The target was a TfoX N-terminal domain-containing protein from unclassified Armatimonadota, possibly a single domain of it. Its site, approached by an antibody Fv, comprised several strands and neighbouring loops.

Target sequence: MPNDKAQIEAWMAQMNAHTPVRTRAMFGGHGFYAGDIFFALADDNHLYFKVDDSNRADFESHGMEPFVPWPGAAPMGYYPLPTAILNDPEELGVWMDAAIAVAEANKKPARPRKKKA

Starting Fv: VH: EVQLVESGGGVVQPGRSLRLSCAASGFTSSYYFMHWVRQAPGKGLEWVAVIISSTGDKYYADSVKGRFTISRDNSKSTLYLQMNNLRAEDTAVYYCARLDFTSDEIDFPSAAQLDYWGQGTLVTVSS VL: QSVLTQPPSVSAAPGQKVTISCSGSSSNIGGGYVSWYQQLPGTAPKLLIYDNNQRPSGIPDRFSGSKSGTSATLGITGLQTGDEADYYCGTDDDSLNAVVFGGGTKLTVL

Modelled complex:
Amino acid sequence: MPNDKAQIEAWMAQMNAHTPVRTRAMFGGHGFYAGDIFFALADDNHLYFKVDDSNRADFESHGMEPFVPWPGAAPMGYYPLPTAILNDPEELGVWMDAAIAVAEANKKPARPRKKKA
Amino acid sequence: EVQLVESGGGVVQPGRSLRLSCAASGFTSSYYFMHWVRQAPGKGLEWVAVIISSTGDKYYADSVKGRFTISRDNSKSTLYLQMNNLRAEDTAVYYCARLDFTSDEIDFPSAAQLDYWGQGTLVTVSS
Amino acid sequence: QSVLTQPPSVSAAPGQKVTISCSGSSSNIGGGYVSWYQQLPGTAPKLLIYDNNQRPSGIPDRFSGSKSGTSATLGITGLQTGDEADYYCGTDDDSLNAVVFGGGTKLTVL
């Protein structure tokens, strides 16, 4: 299902209350950026934040499992944002900063294209 | 060993229909965004349609909306383009192409990263 | 009706350098990533550059790409007669929800 425009606008408003965020849409999906840092995505009307070992426990403590973009795909380093966090502006800001830090630590200036077998 | 092979092209009169096929091998095509791109004789590339791997959702260029339908048959690893109410301006070589969706998560996938293309099939719409 | 603008042709001698420009807008190149395709005569397009400046395996480093603002550039050095082809830039456009291409540039090696 394509993401609902009104839902995207609401999430954008909530996140922009903490720090400037821009969004990029493609074929019903959305990516979210702080500056050049891609830290979150929306797919099928669910919002996911970037995760690594530094913040995974936070998401797992809320029962979240990693995003799998289609059947048989490997799990990605994104987890659903818990509703309780989304609805708490102070906590949302903390979790955004963590996701942005994770994404920034993994950003590369340029890379050779990876080949999939 | 990734291969895409288009078929079903031919000469048809305006207003008629034609169904193109794209046989995929060497990868699981249901895991990829699959595209149709066309090229009129002596002209540039024009994107036509996409089918999304995760949802099966479909998107079309404005020039073909309401007339063309993209679909796939996962059991046959085959992509289709049903073209109804064909017009002279639909005359083109039709390519199927695969979007490479990388798992490195550095950025949102680009829909213009078409890493494998078929050889194309010619559709001529002529009275 | 090309959303992205490329020069229709460029030419240079063997061994020389050429650049091919691609101009777009904030809804496509400005916010996204640019790919370049080489189409040799009578063949399907082939991915030449992705993610603005990355080369697929097998593409020599004399092909390069860059992006600045709403424009992208393909650079080709050490031109060979086998480089005679049409070159297309491509990207996604988030306002059109579509893939968009430039009109193509014919490279002649004289």

Every structure and outcome here was computed, and none was measured at the bench. Numbering runs sequentially along each chain. Binder residues are marked heavy or light; unmarked ones are the target's. The parent sequence was the best design so far, replaced only upon a predicted improvement.

## Design 1

Heavy I52P replaced a CDR-H2 isoleucine resting on Phe27. Predicted affinity increased over the starting sequence, and the substitution was kept. Proline made no steady contact, but heavy Ser53 reached Trp70 and heavy Asp57 reached Pro2, suggesting a reshaped loop.

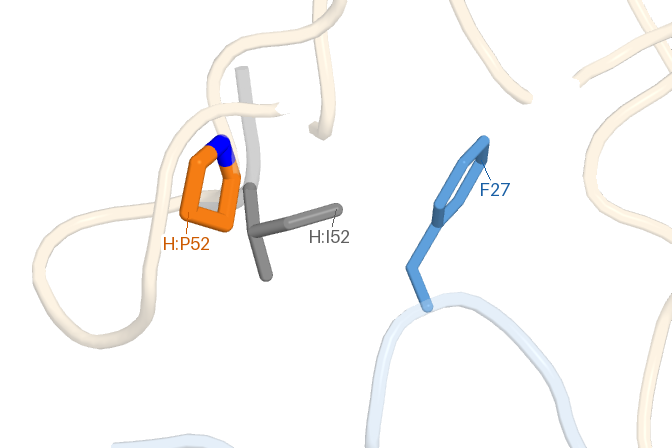
Heavy I52P near Phe27, with the old side chain gray, the new orange and target residues blue. Only one of the repeated predictions is pictured each time, with dashes for its possible hydrogen bonds; some don't hold up in repeat predictions, and the text doesn't count them.

## Design 2

Light N97D altered a CDR-L3 asparagine that grazed Phe27 and Gly28. With it, the binder was predicted to grip about the same. A salt bridge to Lys5 formed, perhaps only repaying the cost of desolvating the charge.

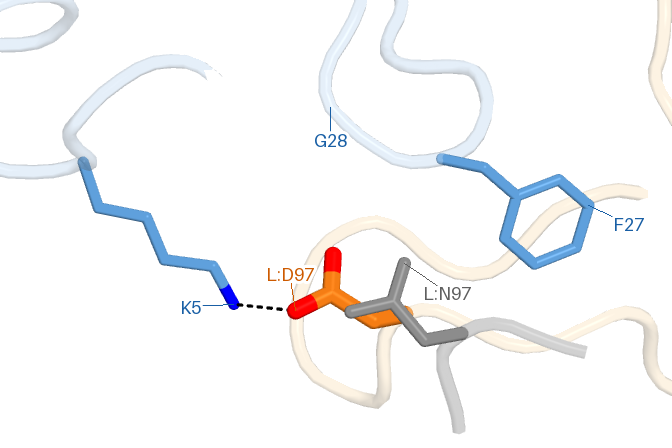
Light N97D with Lys5, Phe27 and Gly28.

## Design 3

Heavy L99H/F108P changed two CDR-H3 residues: the leucine brushed Met26, while the phenylalanine covered Gly29, His30, Gly31 and Phe38 and made backbone hydrogen bonds to Arg24 and Tyr33. If tested, this design should fall far behind the parent sequence. No reliable pose emerged. Proline lacks a backbone hydrogen donor, though the histidine could also have been responsible.

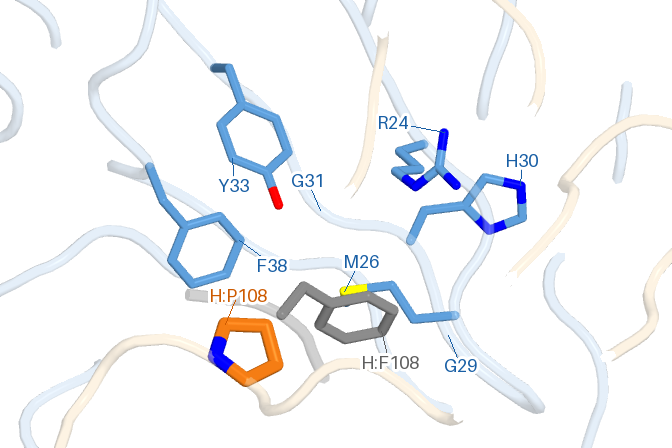
Heavy F108P with Arg24, Gly29, His30, Tyr33 and Phe38.

## Design 4

Heavy P109R/light D92S replaced a proline and an aspartate, which held Arg24 by a backbone hydrogen bond and a salt bridge respectively. The change helped predicted binding and was carried forward. In a shifted pose, heavy Arg109 lay on Tyr33 and paired with Asp36, despite the like charge of nearby Arg22. Light Ser92 hydrogen-bonded to Arg24 and touched Met26. Either could explain the gain.

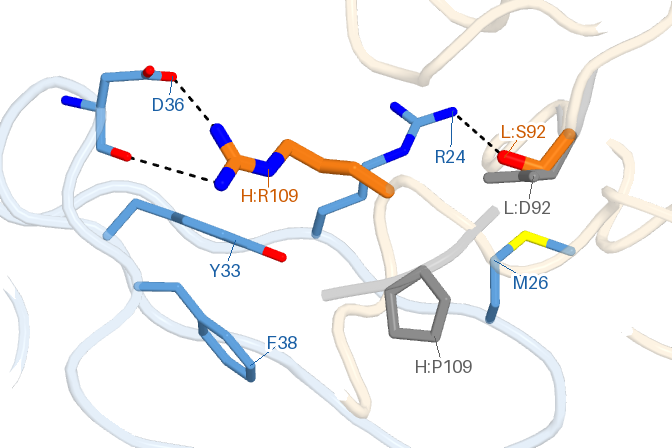
Heavy P109R/light D92S with Arg24, Met26, Tyr33 and Asp36.

## Design 5

Heavy Y32I/light S57Y replaced a tyrosine hydrogen-bonded to the Ala117 backbone and a serine without steady contact. Predicted affinity roughly matched the parent sequence. The new side chains only skimmed Trp70 and Arg113 respectively, suggesting peripheral positions.

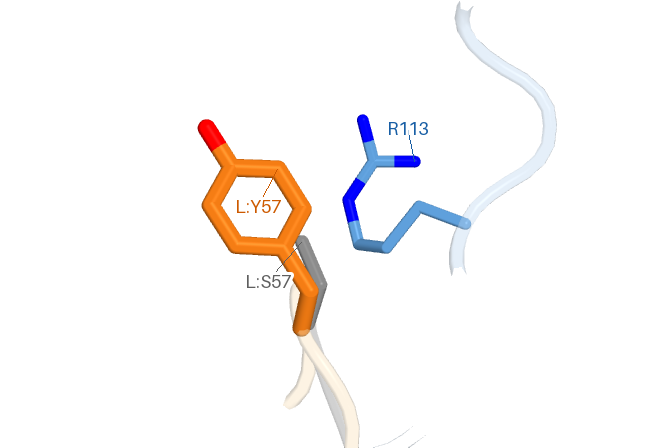
Light S57Y beside Arg113.

## Design 6

Heavy F108K/light V99I removed the ring covering Gly29, His30, Gly31 and Phe38 and enlarged a valine grazing Phe27. This binder was expected to grip better and became the parent sequence. The pose moved: the lysine met Met76, the isoleucine still grazed Phe27, and heavy Asp104 hydrogen-bonded to Gly77 and Tyr78. The rearrangement may have mattered more than either side chain.

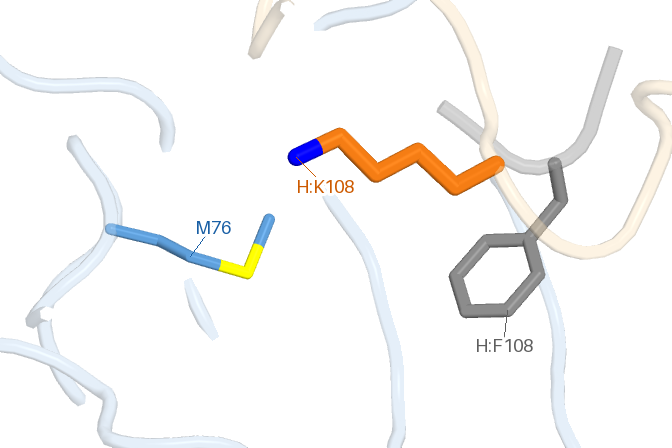
Heavy F108K beside Met76.

## Design 7

Heavy A111L/light N97D changed an alanine without steady contact and an asparagine that now touched Phe27 and bonded to its backbone. In a test, it would be expected to trail the parent sequence badly. The aspartate preserved those contacts and the leucine found none, but the pose shifted and heavy Asp104 lost its hydrogen bonds, a possible cause.

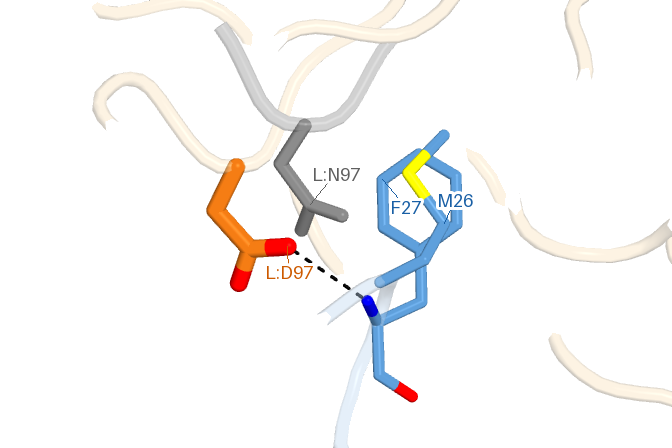
Light N97D with Met26 and Phe27.

## Design 8

Light D94Q neutralized a CDR-L3 aspartate salt-bridged to Arg24. The change hurt predicted binding severely. Glutamine still lay against Arg24 and bonded to the Ala25 backbone, but evidently could not replace the charge pairing.

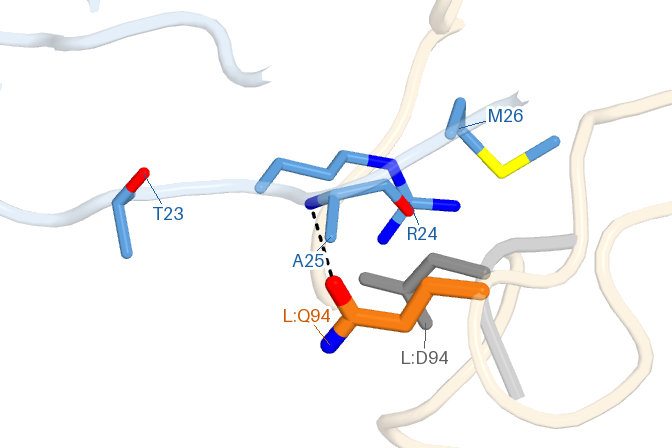
Light D94Q with Arg24 and Ala25.

## Design 9

Heavy T55I/Y59R changed a CDR-H2 threonine brushing Met1 and a tyrosine that rested on Phe27 and bonded to the Phe27 and Gly28 backbone. Predicted affinity decreased sharply, and no dependable pose was found. Losing the aromatic ring was a plausible cause, though not isolated.

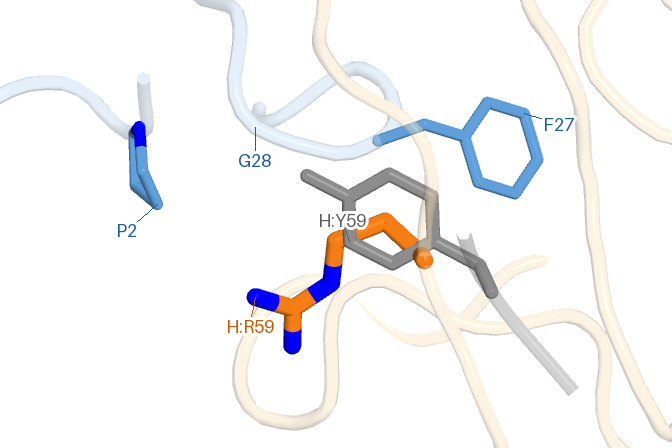
Heavy Y59R with Pro2, Phe27 and Gly28.

## Design 10

Heavy F33W/R109K replaced a phenylalanine without steady contact and an arginine that now touched Met26, Phe27 and Gly29 and paired with Asp43. The modelled grip was far worse. Tryptophan reached Phe27, but lysine held nothing steadily. Charge alone may not replace arginine's flat hydrogen-bonding group, or the larger ring may have interfered.

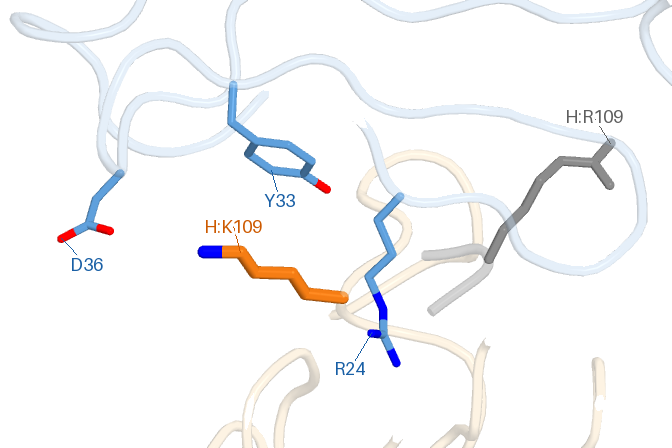
Heavy R109K with Arg24, Tyr33 and Asp36.

## Design 11

Heavy M34D/K108F changed a methionine with no steady target contact and reverted the lysine touching Met76. If tested, it should come out ahead of the parent sequence, so both substitutions stayed. The ring returned to Gly29 and His30, where glycine's missing side chain probably left room. The aspartate contacted nothing steadily, but in the shifted pose heavy Ser30 reached Pro69, Ala74 and Met76.

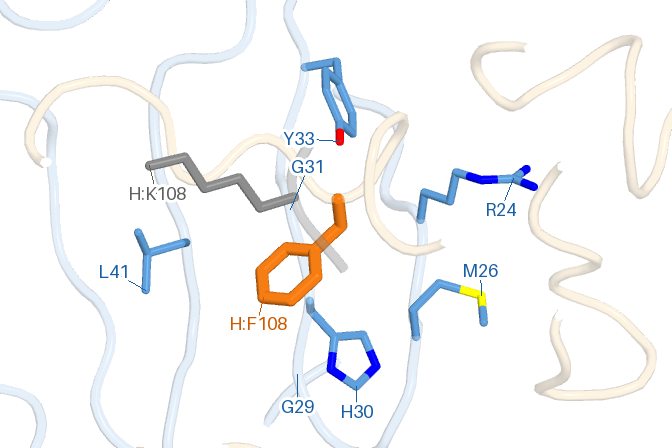
Heavy K108F with Met26, Gly29, His30 and Gly31.

## Design 12

Heavy S54D/D107F replaced a serine hydrogen-bonded to Asp43 and an aspartate that bonded to Tyr33 and touched Phe38. The change greatly hurt predicted binding. The pose shifted, the new aspartate met Trp70, and the phenylalanine found no steady partner. Both hydrogen bonds vanished, and Asp43 may have repelled the new acid.

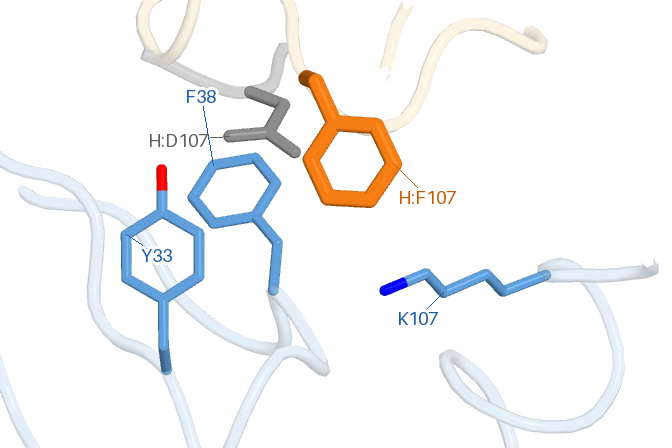
Heavy D107F with Tyr33 and Phe38.

## Design 13

Heavy T55M/Y59Q changed the threonine, now against Asp44, and the tyrosine holding Phe27 and Gly28. Predicted affinity fell far below the parent sequence. Methionine reached Leu41, Asp43, Tyr48 and Phe67, while glutamine kept Phe27 but lost the Gly28 hydrogen bond. The added packing apparently could not compensate, or itself displaced other contacts.

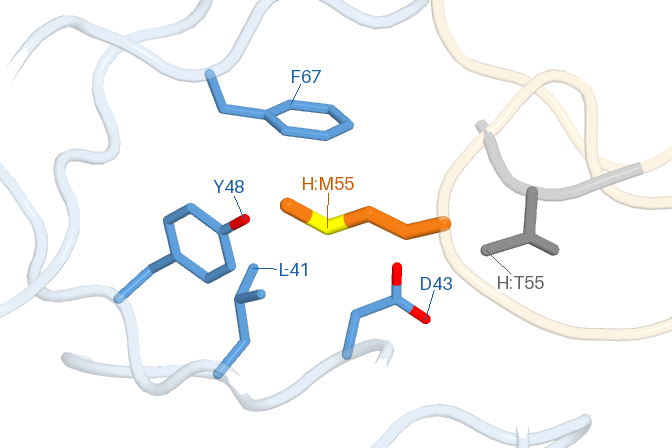
Heavy T55M with Leu41, Asp43, Tyr48 and Phe67.

## Design 14

Heavy A111L/light Y50I changed an alanine now touching Met26 and a framework tyrosine bonded to the Arg113 and Lys114 backbone. The binder was predicted to grip better, and both were retained. Leucine stayed on Met26, isoleucine met Arg113, and heavy Ile106 and heavy Phe108 gained Phe38, suggesting a better-seated CDR-H3. Given design 7, the leucine's value probably depended on context.

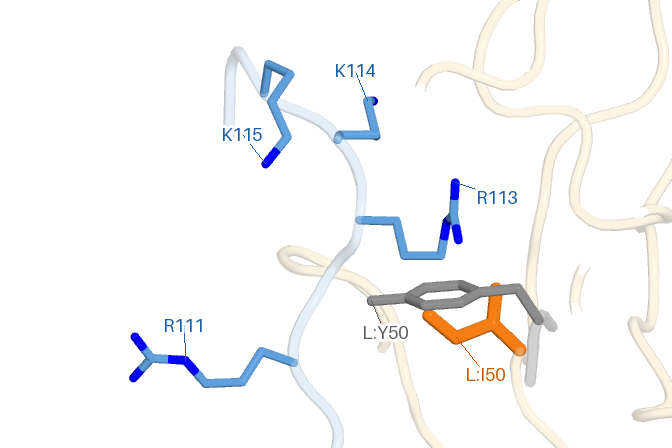
Light Y50I with Arg113 and Lys114.

## Design 15

Heavy L111P/light Y33L replaced the leucine on Met26 and a CDR-L1 tyrosine skimming Asp36. If tested, it should land well behind the parent sequence, by a large margin. Proline touched Met26 and Phe27, the new leucine made no steady contact, and heavy Ser54 lost Asp43. Proline may have distorted CDR-H3, though the contacts left this unresolved.

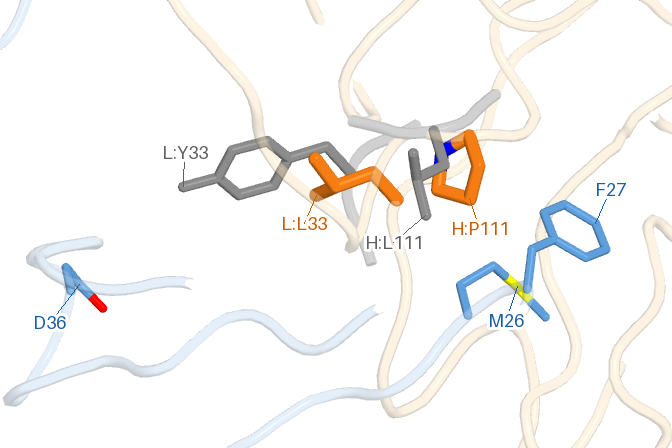
Heavy L111P/light Y33L with Met26, Phe27 and Asp36.

## What the target wants

Design 14 was best overall, with a confidently modelled interface and far better predicted binding than the start. It carried heavy M34D/I52P/P109R/A111L and light Y50I/D92S/V99I.

Final Fv: VH: EVQLVESGGGVVQPGRSLRLSCAASGFTSSYYFDHWVRQAPGKGLEWVAVIPSSTGDKYYADSVKGRFTISRDNSKSTLYLQMNNLRAEDTAVYYCARLDFTSDEIDFRSLAQLDYWGQGTLVTVSS VL: QSVLTQPPSVSAAPGQKVTISCSGSSSNIGGGYVSWYQQLPGTAPKLLIIDNNQRPSGIPDRFSGSKSGTSATLGITGLQTGDEADYYCGTSDDSLNAIVFGGGTKLTVL

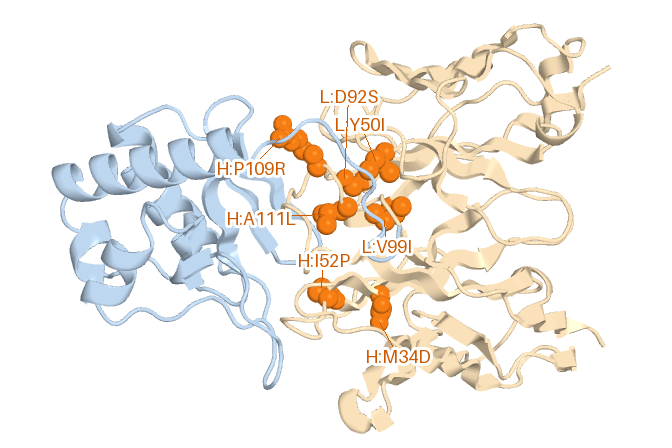
The final complex, target pale blue and binder pale orange, with side chains differing from the start as orange spheres.

The predictions favored aromatic and aliphatic packing around Phe27, supplied by heavy Phe33, Trp47, Val50 and Tyr59 (all heavy chain) and light Ile99. Along CDR-H3 they favored hydrophobic heavy Ile106 on Phe38, heavy Asp107 bonding to Tyr33, and heavy Arg109 pairing with an acid. Heavy Phe108 fitted over Gly29 to Gly31, although lysine served in another pose. Arg24 suited light Ser92 and, most clearly, the negative charge of light Asp94, while Asp43 suited a small donor, heavy Ser54.

They argued against neutralizing light Asp94. Less certainly, because these substitutions came in pairs, they disfavored proline at heavy 108 or 111, lysine at heavy 109, replacing heavy Thr55 and heavy Tyr59, and trading the hydrogen bonds of heavy Ser54 and heavy Asp107 for charge or bulk.